# Designing a minibinder against an L,D-TPase catalytic domain-containing protein

The target is an L,D-TPase catalytic domain-containing protein from an Acidobacteriota bacterium.

Target sequence: MSLLLALLLILQDAEQTSSQPKPVVISGPLTMAASTEKKILVVRIGPYDVRKYDIAVGTNAHPTPMGRFVVRHMIWNPAWTPPPVKWAKGKQPTPPGHPKNPMRAVKIFFNEPDYYIHGTNQEDSIGYAASHGCIRMAEADATDLGRYLMDHTGAEKDDDWFNAVFSSDKQADVRLPHGVSFAIGR

Starting binder: MNEIEKIIQRMKEGDNSDFTPYMKDLKKYLRSEGYSKKEIRKHVKALEKTFLQILEEKKAAKQ

All structures and binding effects described here are computed, and none has been measured.

## Trial 1

Q: What happens when R41->L and T50->E are made together in the binder's third helix?

A: Predicted binding is weaker. In the parent, R41 forms a salt bridge with target D159 and lies against target R147 despite their shared charge, while T50 has no consistent partner. The mutant cannot be placed reliably, so its contacts are unknown. Leucine cannot form the salt bridge, which may matter, but either mutation could be responsible.

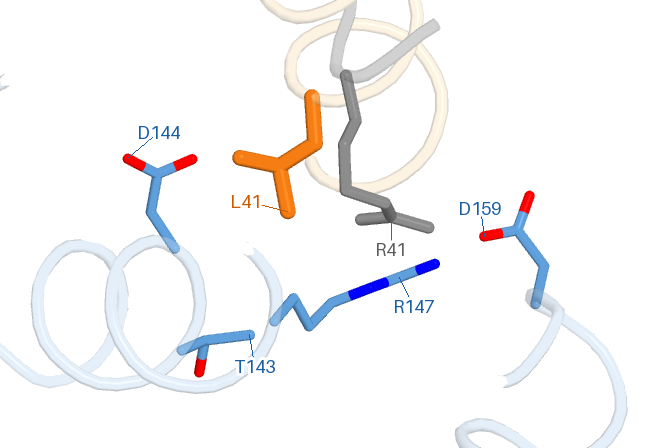
Binder mutation R41->L with target T143, D144, R147 and D159; in close-ups, the old side chain is gray, the new one orange and target residues blue. In every panel, a dashed line is a polar contact in that particular model; the text goes by what most predictions agree on, which may be fewer bonds.

## Trial 2

Q: How does the binder respond to larger side chains in helix 3, through A46->I and L47->Y?

A: It comes out behind in the prediction. Neither original residue touches the target consistently, and the mutant's binding position is uncertain. The extra bulk might disturb the binder's fold, but the contacts offer no explanation.

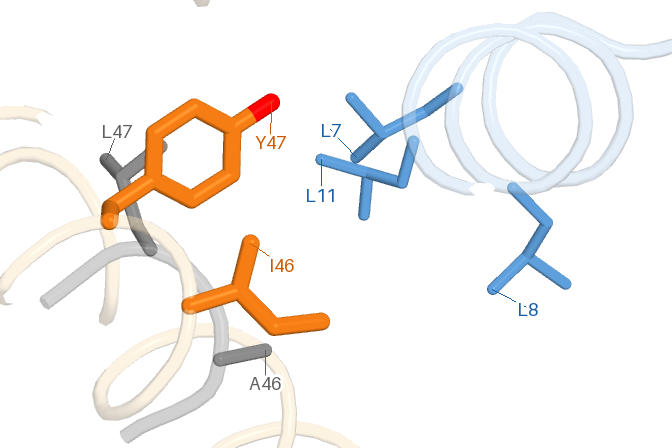
Binder mutations A46->I and L47->Y, with target L7, L8 and L11.

## Trial 3

Q: What does E57->I do near the end of the binder's helix 3?

A: Predicted binding is about the same, and the parent is kept. E57 rests against target P23, whereas isoleucine finds no lasting partner. The binder repositions, bringing its I4 and L47 against target L3 and L7, respectively. Binder F19 loses target V50, and binder E56 loses its hydrogen bond to target Y48. These gains and losses may cancel.

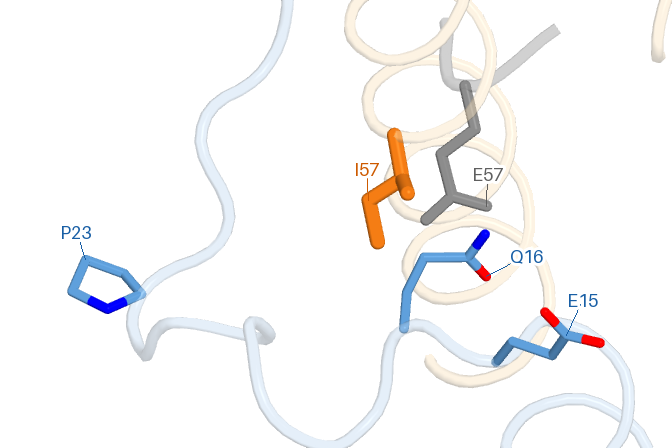
Binder mutation E57->I, with target E15, Q16 and P23.

## Trial 4

Q: What follows from S17->K, in the loop before the binder's helix 2, together with M23->L within that helix?

A: Predicted binding is much stronger, and this design becomes the parent. Position 17 keeps its backbone hydrogen bond to target D49. M23 has no regular contact, while leucine there grazes target V50 and R51, part of the same strand as D49.

The binder also settles differently: its T50 meets target L11, and its K27 no longer lies near the positive charge of target R51. A closer fit and less repulsion could explain the gain, though neither mutation can be credited separately.

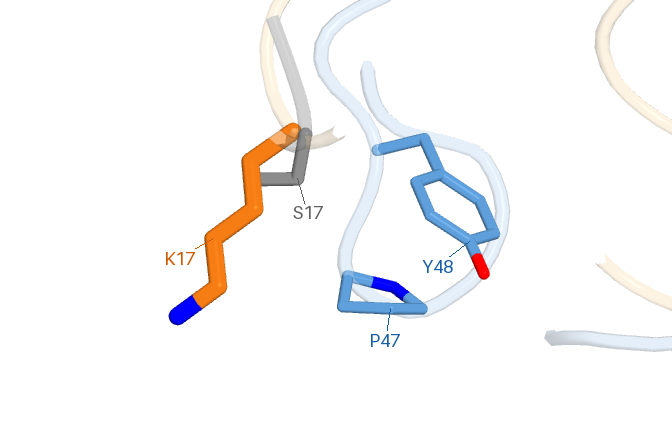
Binder mutation S17->K, with target P47 and Y48.

## Trial 5

Q: What if two charged residues in the binder's helix 3 are trimmed, by K45->G and E56->A?

A: The pair is predicted to impair binding severely. In the parent, K45 forms salt bridges with target D151 and E156, while E56 touches target I26 and hydrogen-bonds to target Y48. No dependable complex emerges for the mutant. Neither replacement can supply those polar bonds, and glycine tends to destabilize helices, so several causes are plausible.

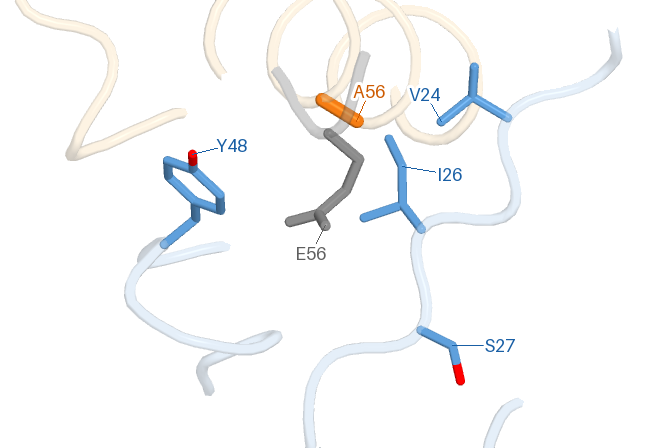
Binder mutation E56->A, with target V24, I26, S27 and Y48.

## Trial 6

Q: How does T50->I, alone in the binder's helix 3, compare with the parent?

A: It comes out far ahead in the prediction and is carried forward. Threonine touches target L11, yet isoleucine has no persistent target contact. Instead, the binder moves: its K17 and F51 meet target Y48, and its L23 presses against target R51. Binder F19, T20 and L52 lose contact with target Y48, V50 and I45, respectively.

The benefit therefore looks indirect. Isoleucine suits a helix better than threonine does and may help support this arrangement.

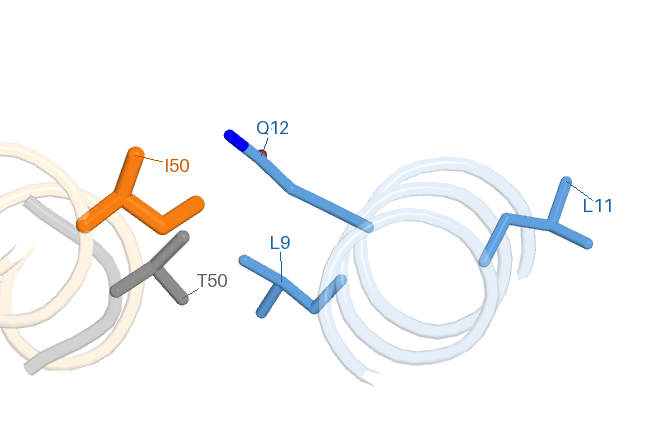
Binder mutation T50->I, with target L9, L11 and Q12.

## Trial 7

Q: What is the effect of pairing K38->S with E56->L in the binder's helix 3?

A: Binding is predicted to weaken, so the parent stays. K38 only brushes target D159, whereas serine hydrogen-bonds to it. E56 lies against target Y48 and hydrogen-bonds to it, but leucine contacts target I26 instead. Binder F51 and L52 also lose Y48. Losing this cluster around the tyrosine may outweigh the new hydrogen bond.

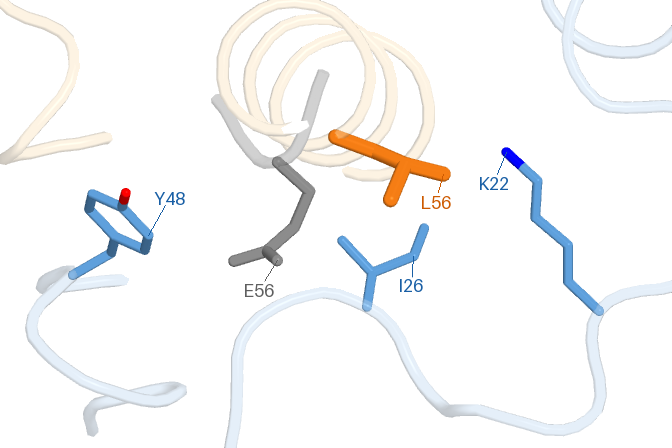
Binder mutation E56->L, with target K22, I26 and Y48.

## Trial 8

Q: How do two amides in the binder's helix 3, H43->Q and E56->N, fare?

A: The design falls far behind in the prediction. H43 has no regular partner, and glutamine just reaches target L7. N56 touches target I26 but gives up glutamate's hydrogen bond to target Y48. Binder F51 and L52 again lose Y48, and contact with target V50 passes from binder E48 to binder T20.

Asparagine is shorter than glutamate and uncharged, so it may be a poorer partner for the tyrosine hydroxyl. Still, every replacement of E56 has come with a second mutation, and trial 3 loses the same hydrogen bond with no net penalty.

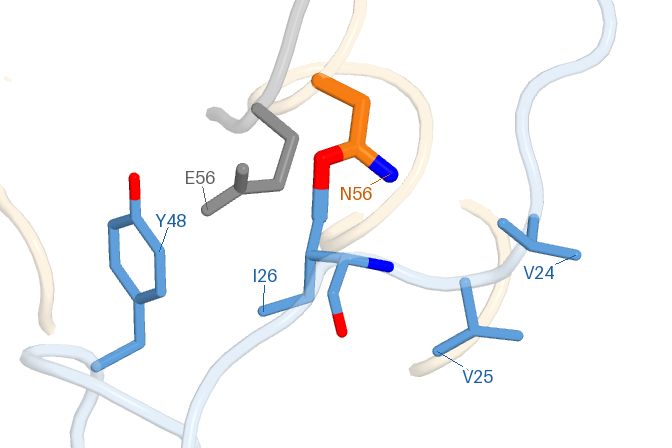
Binder mutation E56->N, with target V24, V25, I26 and Y48.

## Trial 9

Q: What comes of Y29->I in the binder's helix 2?

A: This mutation is predicted to impair binding and is dropped. Tyrosine makes no sustained target contact, while isoleucine lightly touches target L3 as the binder changes position. The contacts do not explain the loss; the aromatic ring may help hold the binder's own helices together.

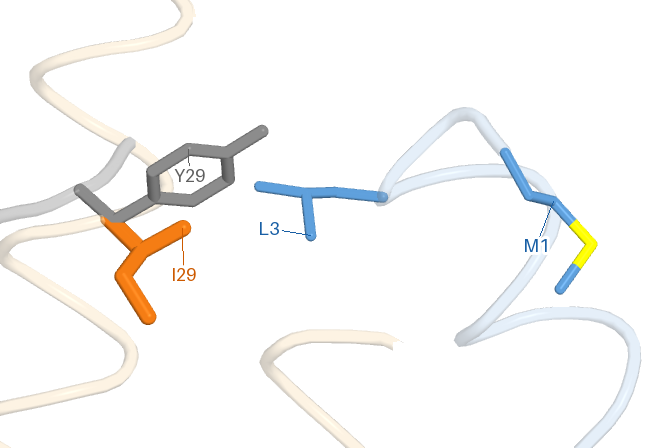
Binder mutation Y29->I, with target M1 and L3.

## Trial 10

Q: What happens when R41->E reverses a charge in the binder's helix 3?

A: Predicted binding is much weaker. Arginine's salt bridge to target D159 and its contact with target R147 disappear, and glutamate puts a negative charge beside D159. Binder F51 also loses target Y48. Attraction has apparently become repulsion. With trial 1, where leucine is part of a milder setback, this suggests that the position favors a positive side chain.

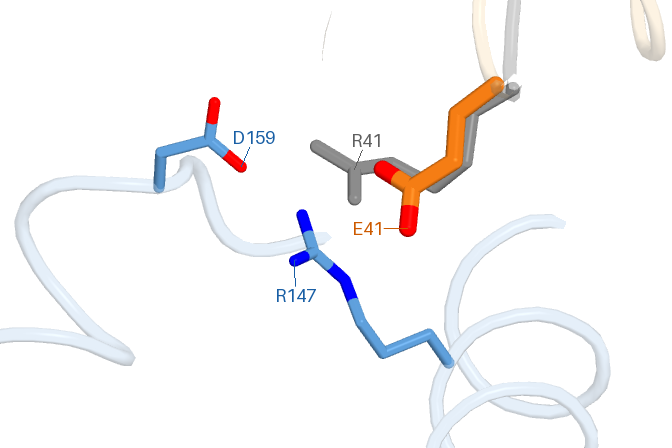
Binder mutation R41->E, with target R147 and D159.

## Trial 11

Q: What does the binder's helix 3 gain or lose with L55->N?

A: Predicted binding is stronger, and the mutant becomes the parent. Both leucine and asparagine sit against target Y48, so the contacts leave the gain unexplained. A polar amide may suit a partly exposed spot beside the ring, but no new hydrogen bond appears.

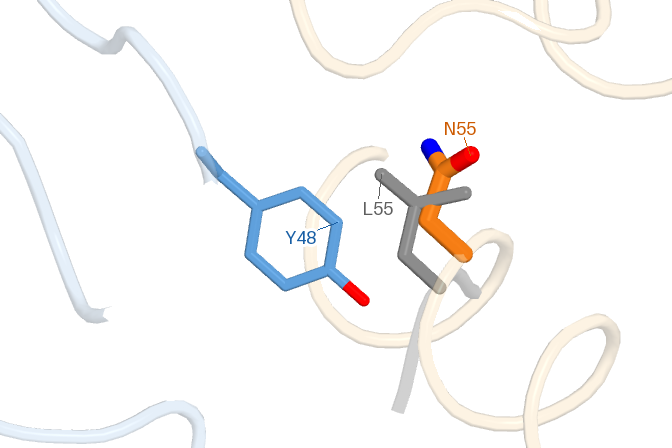
Binder mutation L55->N, with target Y48.

## Trial 12

Q: Where does the binder stand after H43->N in helix 3 and K59->R toward that helix's end?

A: It comes out about level in the prediction, and the parent is retained. H43 skims target L7 in this parent, whereas asparagine rests against target L3 and L4. K59 lightly touches target Y48, and arginine adds a similarly faint contact with target P47. The extra contacts bring no evident benefit.

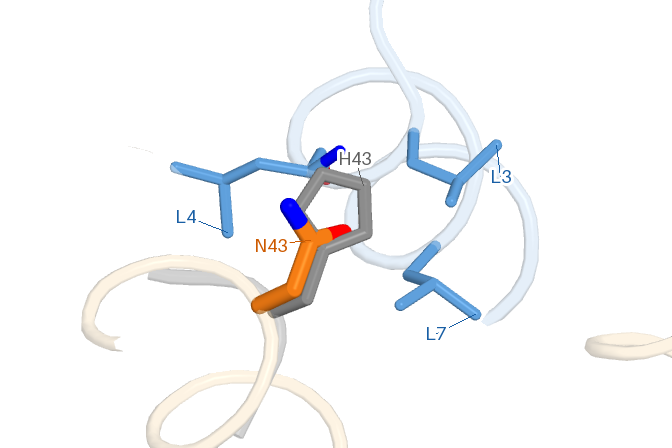
Binder mutation H43->N, with target L3, L4 and L7.

## Trial 13

Q: Does N2->S, in the loop at the binder's N-terminus, make a difference?

A: Predicted binding hardly changes, so N2 stays. Asparagine grazes target A6, and the shorter serine has no stable contact. That marginal interaction seems to contribute little.

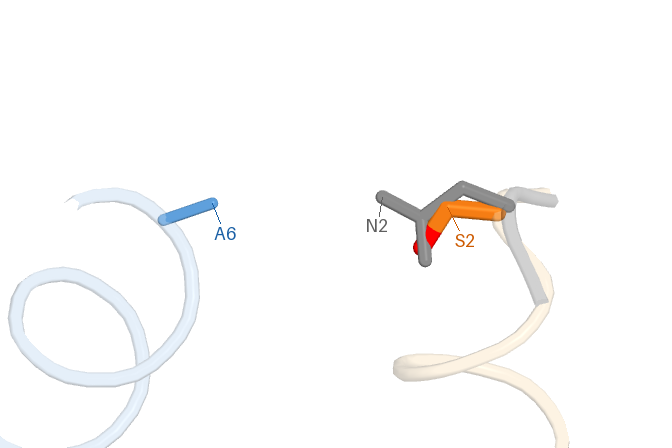
Binder mutation N2->S, with target A6.

## Trial 14

Q: What does K59->R do by itself in the binder's helix 3?

A: It leaves predicted binding essentially unchanged and is not adopted. Arginine again preserves the positive charge and brushes target P47 as well as Y48. Since this mutation is neutral alone, H43->N is probably close to neutral in trial 12 too.

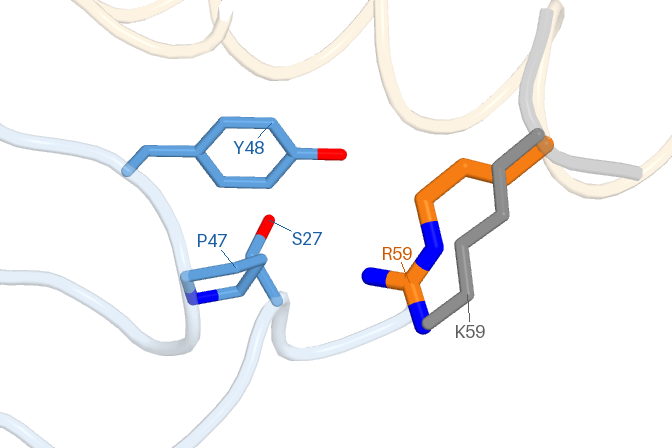
Binder mutation K59->R, with target S27, P47 and Y48.

## Trial 15

Q: How does the binder fare with two aromatics, K17->W in the loop and V44->Y in helix 3?

A: The prediction puts it far behind the parent. Like lysine, W17 lies against target P47 and Y48 and keeps the backbone hydrogen bond to target D49. V44 has a glancing contact with target R51, and tyrosine adds another with target D144. Bulky rings could strain the fit, but the contacts reveal neither a cause nor which mutation is responsible.

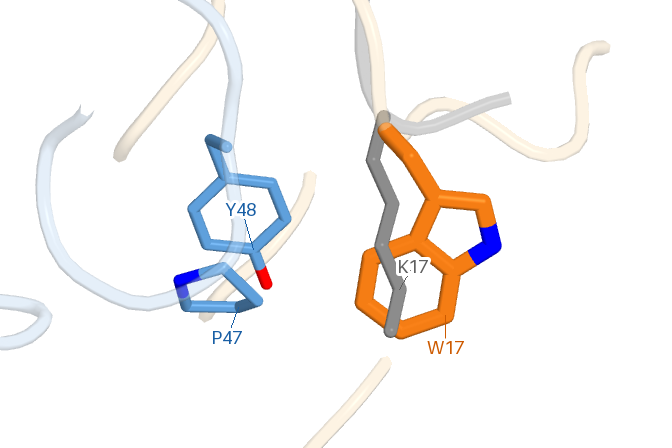
Binder mutation K17->W, with target P47 and Y48.

## The final design and what the target wants

The best design comes from trial 11 and carries S17->K, M23->L, T50->I and L55->N. Its predicted binding is much stronger than the starting binder's, and its interface is modelled with confidence.

Final binder: MNEIEKIIQRMKEGDNKDFTPYLKDLKKYLRSEGYSKKEIRKHVKALEKIFLQINEEKKAAKQ

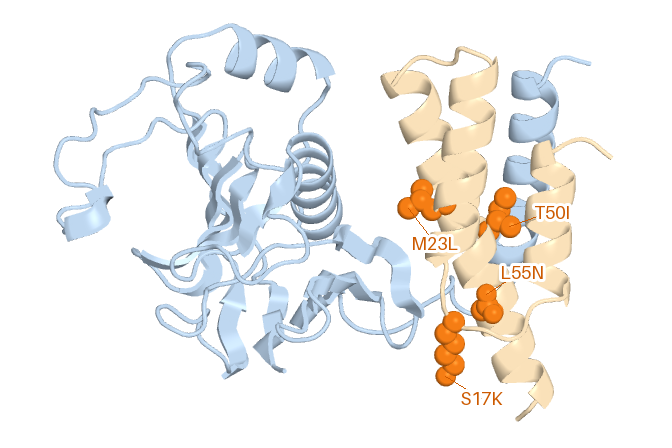
The whole final complex, with the target pale blue, the binder pale orange and side chains that differ from the start shown as orange spheres.

The predictions favor a binder that follows the target strand from Y48 to K52. Binder K17 and F19 make backbone hydrogen bonds to target D49, and binder D18 forms a salt bridge with target K52. Binder F19 covers target V50, while T20 and L23 lie against target R51. Target Y48 is surrounded by binder K17, F51, L52, N55 and E56, a mixture of nonpolar surface and polar groups, with E56 supplying a hydrogen bond.

Along helix 3, the predictions favor complementary charges: binder R41 for target D159, binder K45 for target D151 and E156, and binder E48 for target R51, with a further hydrogen bond to target Y148. Of these, only R41 is tested alone. Single mutations also support isoleucine at binder position 50, asparagine at 55 and tyrosine at 29, while the changes tried at 2, 57 and 59 matter little.

Above all, the predictions argue against a negative charge at binder position 41. With less certainty, because the evidence comes from paired mutations, they also discourage replacing binder K45 or E56 and adding bulk at binder positions 17 and 44, or 46 and 47.